# Minibinder changes against sulfur reduction protein DsrE

The target is sulfur reduction protein DsrE from Secundilactobacillus folii.

Target sequence: MIHRKEVTKLKILFHIDDPAKWTHLQSNITNALAAQPSTAIVVVANGSGIQAYLTAEAKQFMANHQTVEFDSCRNSMKSHHITADQVAGTKIVPVGVLRIAELQSNGFAYIKL

Starting binder: SLSPEAEAFEALLEEYEASVREIRAEGPESNDKAWLRRLRRRLARYLPESPRARRVARLIDEVLS

In silico complex, binder last:
């Protein structure tokens, strides 16, 4: 019996603050999971990046990637007049940058697009 | 051994437990409950094999009760 070597699990935090970067974000998530399928991924959207969640394309992507966690900054939602229903399925966090700091303190590698 | 999808989800369970405990402490709002219900459904397939998933599910059930 061969003992399977433990694969180092990557934990990645993608920070998006510009909705124009959403297509690149989708590609990066897809490529990371293709290369290492056990990668833990959290996305945090703040600033104008919160608008990236509003398209049908983004909603379909999120529905098809349920092992990925998508977070919405509440303060950014208020600034952009975005309701909870418009970002349904994401985790609404009080302050996006504090969520980013928390994730980094828990070992998530930070990647800003 | 777990599938890669299951391993990715398992890696997030510590963060999910912390999120559920924070929601409990602050009191869930309507969007929090929707997110918790979605998470509870996602946990279901992992419950037989993951004690951590079972613990998170129990916390969610407590918050939603």
């Amino acid at each position: 019996m061969i003992h399977r070597k433990e694969v180092t699990k990557l934990k990645i935090l993608f920070h998006i603050d510009d909705p124009a970067k959403w297509t690149h974000l989708q590609s990066n998530i897809t490529n990371a999971l293709a290369a290492q399928p056990s990668t833990a991924i959290v996305v945090v959207a703040n600033g104008s990046g919160i608008q990236a969640y509003l398209t049908a394309e983004a909603k379909q992507f999120m529905a098809n990637h349920q092992t990925v966690e998508f977070d919405s900054c509440r303060n950014s939602m208020k600034s952009h007049h975005i309701t909870a229903d418009q970002v349904a399925g994401t985790k609404i966090v009080p302050v996006g940058v504090l969520r980013i700091a928390e994730l980094q303190s828990n070992g998530f590698a930070y990647i800003k697009l | 051994s777990l599938s890669p999808e299951a391993e990715a989800f398992e890696a997030l369970l510590e963060e999910y437990e912390a999120s559920v405990r924070e929601i409990r402490a602050e009191g869930p709002e309507s969007n929090d409950k929707a997110w918790l219900r979605r998470l509870r459904r996602r946990l279901a397939r992992y419950l037989p094999e993951s004690p951590r998933a079972r613990r998170v599910a129990r916390l969610i059930d407590e918050v939603l009760s």

All structures and binding outcomes here are computed estimates, and none has been measured.

## Round 1: glutamate 15 to tryptophan, glutamate 29 to leucine

If these changes are applied to the starting binder, predicted binding goes down. They replace acids in helix 1 and the following loop with hydrophobic side chains. Neither design docks reliably, so contacts cannot explain the drop, and the start remains the current lead.

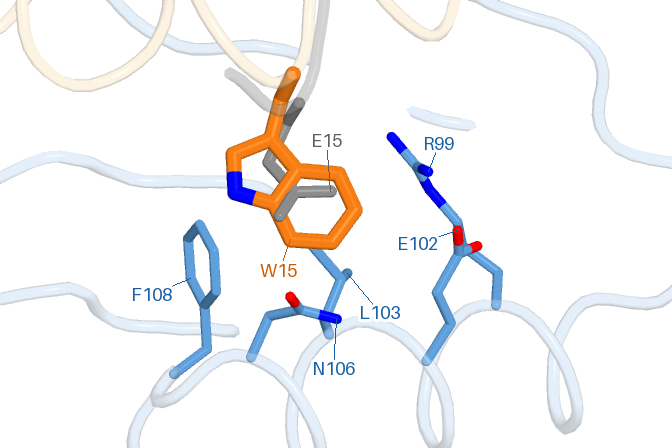
Glutamate 15 to tryptophan (old side chain gray, new orange), with target Arg99, Leu103 and Phe108 in blue. Each close-up shows one of several predicted models, with close polar atoms joined by dashes; a bond that most other predictions lack is treated as absent in the text.

## Round 2: alanine 8 to isoleucine, leucine 12 to alanine

For this pair, the predicted call is worse. Helix 1 gains bulk at position 8 and loses it a turn later, but there is no dependable pose to interpret.

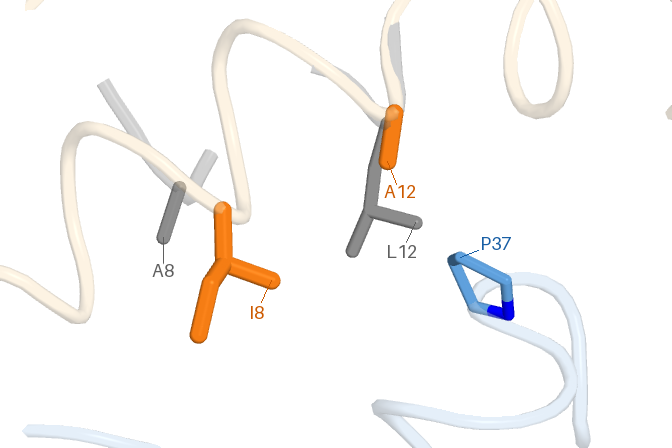
Leucine 12 to alanine and alanine 8 to isoleucine, overlaid near target Pro37.

## Round 3: glutamate 15 to leucine, arginine 38 to lysine

Scoring these changes suggests poorer binding. Helix 1 loses a negative charge, while helix 2 swaps one basic residue for another. The binder's placement stays uncertain, as does the cause.

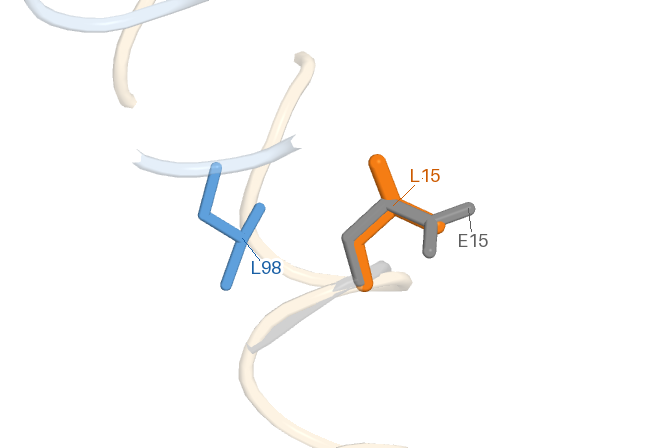
Glutamate 15 to leucine, overlaid near target Leu98.

## Round 4: glutamate 15 to aspartate, asparagine 31 to histidine

Together, these changes greatly strengthen predicted binding, and the variant becomes the current lead. A defined pose appears: Asp15 in helix 1 forms a salt bridge with target Arg99, and His31 in helix 2 rests against target Ile92. The shorter acid may position its charge better, and the ring may offer more packing surface, but neither change is tested alone.

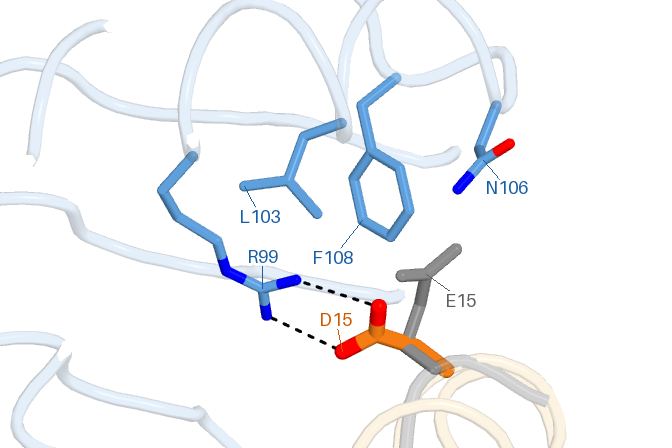
Glutamate 15 to aspartate, with target Arg99, Leu103 and Phe108.

## Round 5: alanine 8 to serine, arginine 38 to histidine

If the current lead takes these changes, modelled binding falls sharply. Ala8 grazes target residues 37 to 40 and Thr67, and Arg38 lies against target Gly89. The variant docks differently, with Ser8 just reaching target Ser105 and His38 skimming target Lys91. The shifted pose may account for the loss.

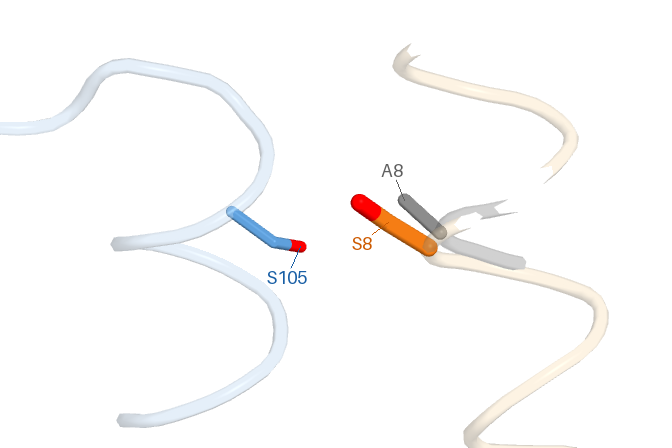
Alanine 8 to serine, overlaid near target Ser105.

## Round 6: leucine 12 to alanine, histidine 31 to phenylalanine, arginine 42 to proline

The computed call on this trio is far worse, and docking becomes unreliable. In the current lead, Leu12 sits against target Ala40 and Phe108, and His31 against target Ile92. Arg42 hydrogen-bonds to the target's Gln66 backbone and pairs with its Glu69. Alanine probably sacrifices hydrophobic packing, while proline removes a charge and may disrupt helix 2.

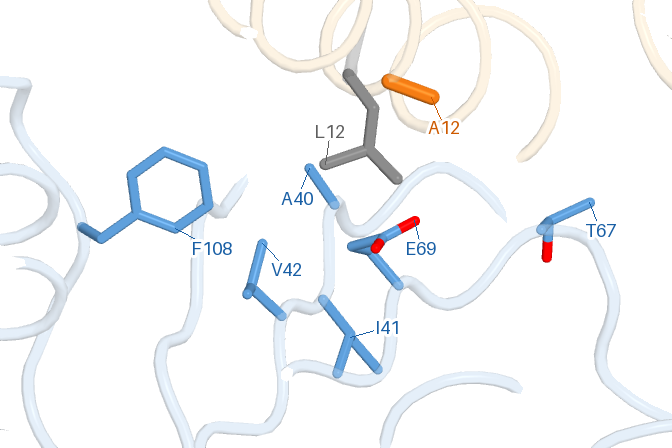
Leucine 12 to alanine, overlaid near target Ala40 and Phe108.

## Round 7: alanine 8 to serine, arginine 52 to glutamate

Scoring this pair suggests much poorer binding, without a settled pose. Ala8 meets the target only lightly, and Arg52 in helix 3 has no lasting contact, so the contacts do not explain a loss this large.

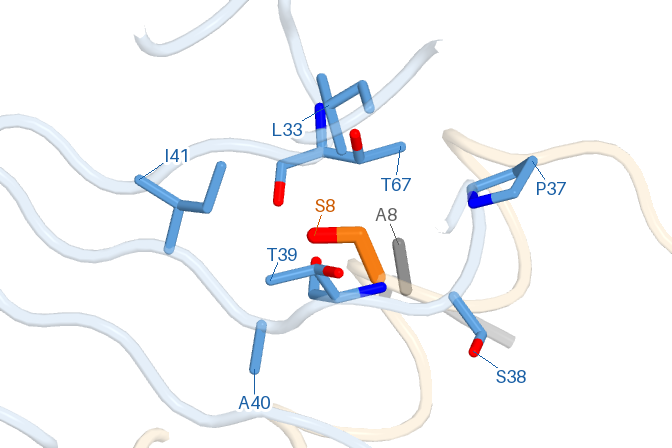
Alanine 8 to serine, overlaid near target Ser38 and Thr39.

## Round 8: alanine 8 to serine, leucine 12 to histidine, tyrosine 46 to phenylalanine

These changes greatly weaken expected binding and leave the pose uncertain. Polar histidine may suit target Ala40 and Phe108 less well than leucine does. However, position 8 also gains a hydroxyl, and Tyr46, which brushes target Thr67, loses one, so the effects cannot be separated.

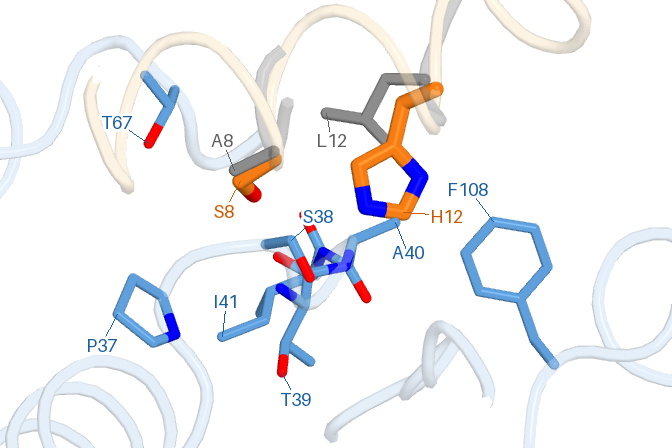
Leucine 12 to histidine and alanine 8 to serine, overlaid near target Ser38, Ala40 and Phe108.

## Round 9: alanine 8 to methionine, tyrosine 16 to serine, arginine 38 to proline

If all three are applied, predicted binding drops steeply, and no reliable pose remains. Serine lacks the ring and reach with which Tyr16 contacts and hydrogen-bonds to target Glu69. Methionine may crowd the target loop around Ser38, and proline may distort helix 2 beside target Gly89.

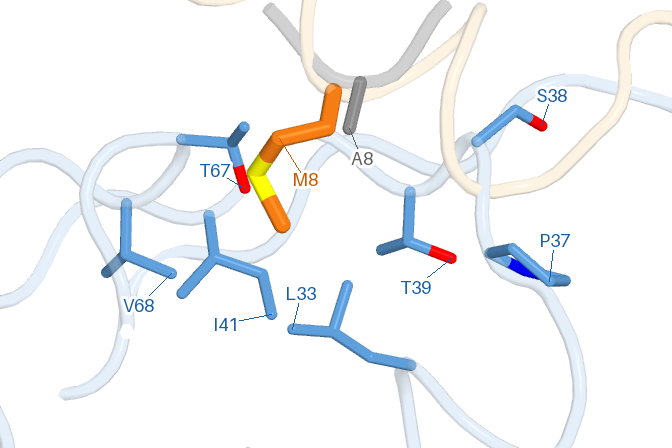
Alanine 8 to methionine, overlaid near target Pro37, Ser38 and Thr67.

## Round 10: glutamate 29 to serine, histidine 31 to glycine

Here the predicted call is worse. Ser29 gives up Glu29's salt bridge with target Arg74, and Gly31 only grazes target Ala84 and Ile92. Binder Phe9 and Ala11 also lose their packing against target Thr67 and Ala40, respectively. Removing the histidine ring plausibly contributes, though it is not isolated.

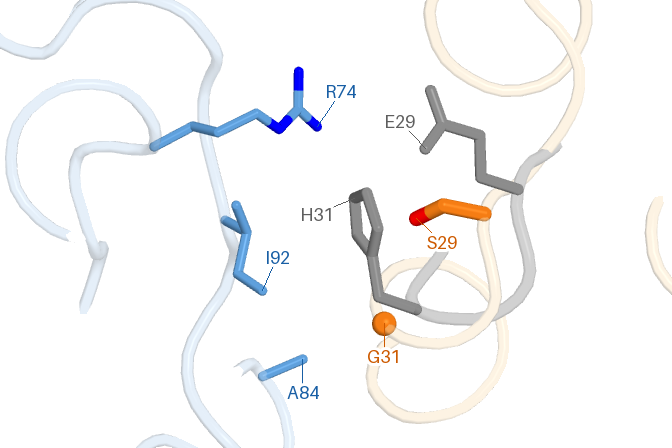
Histidine 31 to glycine and glutamate 29 to serine, with target Arg74, Ala84 and Ile92.

## Round 11: alanine 8 to serine, glutamate 29 to lysine, arginine 38 to histidine

Scoring this set suggests better binding, and all three enter the current lead. Ser8 now presses against target Ser38 and hydrogen-bonds to the Thr39 backbone. His38 keeps the packing against target Gly89 and adds a bond to its backbone. Binder Arg42 gains packing with target Gln66 and a bond to the Val68 backbone, while Ala11 loosens from target Ala40.

Only Lys29 distinguishes this variant from round 5, so it makes the difference in this background. Yet it loses the bridge to target Arg74 and forms no steady contact, leaving its benefit unexplained.

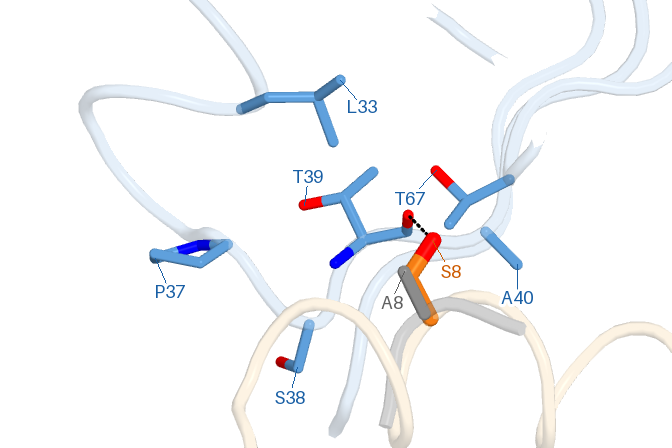
Alanine 8 to serine, with target Ser38, Thr39 and Ala40.

## Round 12: glutamate 5 to arginine, tyrosine 16 to threonine

This pair greatly weakens modelled binding and unsettles the pose. Glu5 only skims target Pro37 and Thr67, whereas Tyr16 engages target Glu69. Short, branched threonine probably cannot replace that ring, although the charge reversal may also matter.

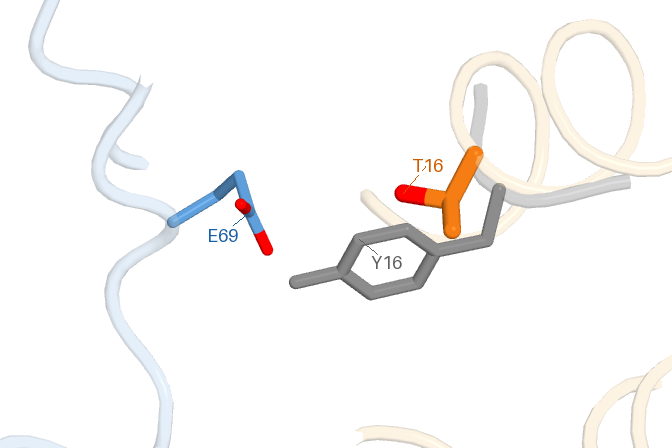
Tyrosine 16 to threonine, overlaid near target Glu69.

## Round 13: arginine 52 to glutamate, valine 63 to isoleucine

If helix 3 takes these changes, expected binding falls sharply. Neither position steadily touches the target before or after, so contacts offer no explanation. An indirect effect through the binder's fold or charge is possible.

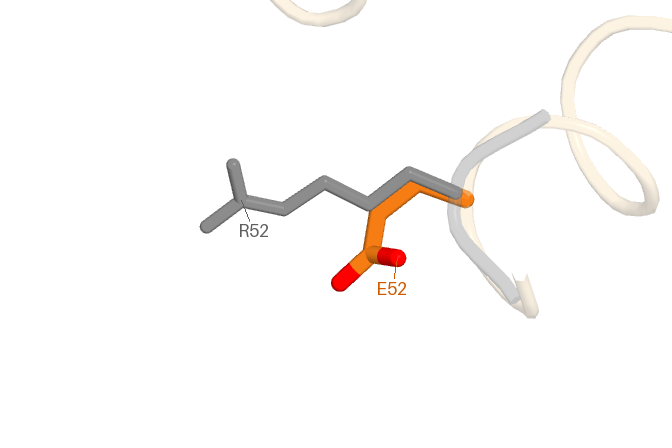
Arginine 52 to glutamate, with no target residue near enough to draw.

## Round 14: glutamate 5 to glycine, phenylalanine 9 to tyrosine, alanine 11 to glutamate

The computed call on these helix 1 changes is far worse, with docking uncertain. They add a hydroxyl to the ring lying against target Thr67, put a charge near nonpolar target Ala40, and remove a side chain that brushes target Pro37. Any of these could contribute.

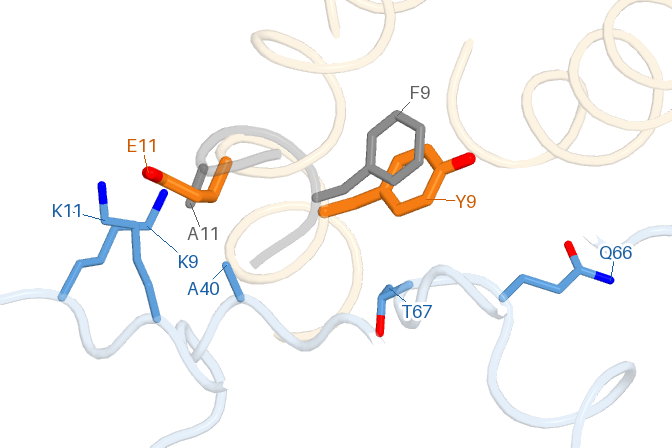
Alanine 11 to glutamate and phenylalanine 9 to tyrosine, with target Lys9, Ala40 and Thr67.

## Round 15: leucine 12 to glutamine, aspartate 15 to asparagine

Scoring the two amides suggests much poorer binding. Gln12 keeps target Ala40 and bonds to the Ile41 and Thr67 backbones, but loses Phe108. Asn15 trades the salt bridge with target Arg99 for a hydrogen bond to target Glu69. Binder Tyr16 and Trp35 lose their own bonds to Glu69, and Tyr16 its packing. The new hydrogen bonds apparently cannot repay these losses.

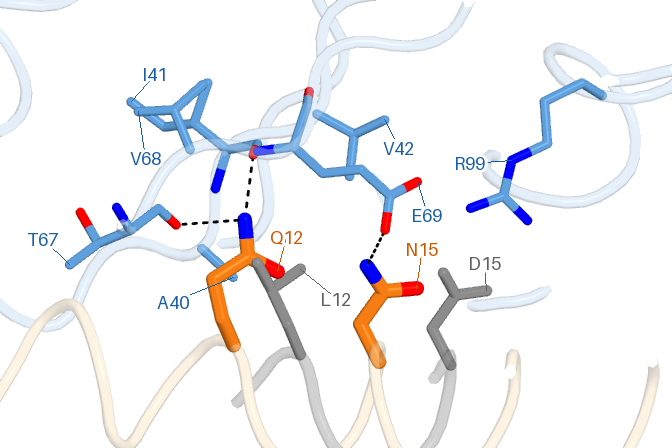
Leucine 12 to glutamine and aspartate 15 to asparagine, with target Ala40, Glu69 and Arg99.

## Round 16: serine 8 to glycine, tyrosine 16 to phenylalanine

These changes strengthen predicted binding, and both join the current lead. Gly8 gives up serine's packing and hydrogen bond, only grazing target Ser38, Thr39 and Ala40. Phe16 stays against target Glu69 without a hydrogen bond, and binder Ser19 gains packing with target Lys91. Smaller side chains may let helix 1 settle better, but the contacts do not fully explain the gain.

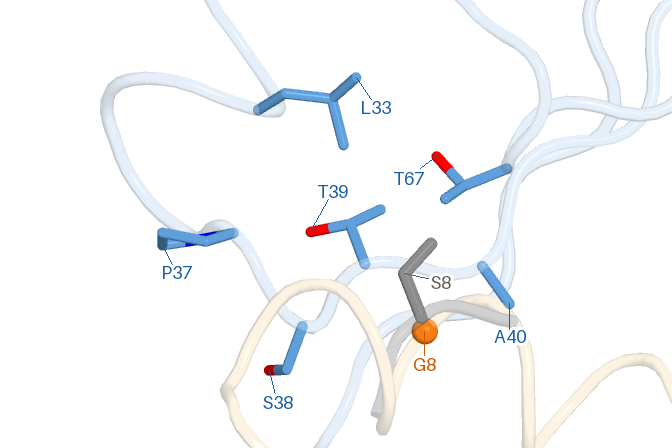
Serine 8 to glycine, with target Ser38, Thr39 and Ala40.

## The resulting design and what DsrE favors

The round 16 design is the best overall, with far better predicted binding than the start. It carries Gly8, Asp15, Phe16, Lys29, His31 and His38.

Final binder: SLSPEAEGFEALLEDFEASVREIRAEGPKSHDKAWLRHLRRRLARYLPESPRARRVARLIDEVLS

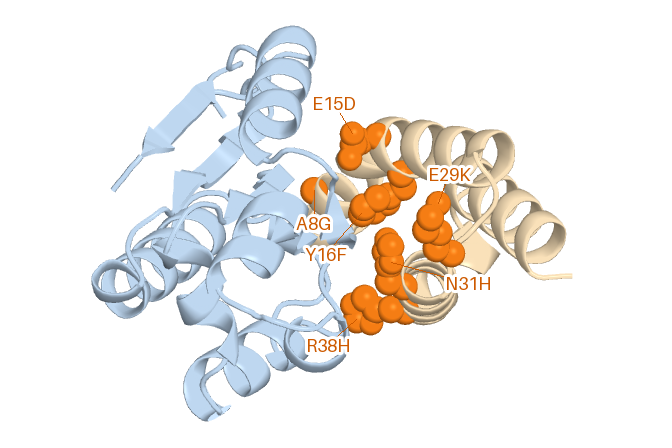
The final complex, with the target pale blue, the binder pale orange and side chains that differ from the start as orange spheres.

On helix 1, the predictions favor a short acid at 15 for target Arg99, leucine at 12 for target Ala40 and Phe108, and aromatic rings at 9 and 16 for target Thr67 and Glu69. A small residue suits position 8. Binder Pro4 and Glu5 also cover target Pro37, Glu7 pairs with target Lys9, and Ser19 meets target Lys91.

On helix 2, they favor histidines at 31 and 38 for target Ile92 and Gly89. Binder Trp35 and Arg42 supply a hydrogen bond and a positive charge to target Glu69, with Arg42 also holding the nearby target backbone. Lysine is favored at loop position 29, at least alongside Ser8 and His38.

The predictions disfavor prolines in helix 2, small or polar residues at 12, uncharged residues at 15, losing the ring at 16 and glutamate at 52. Each of these comes bundled with other changes, so the individual warnings remain inferences.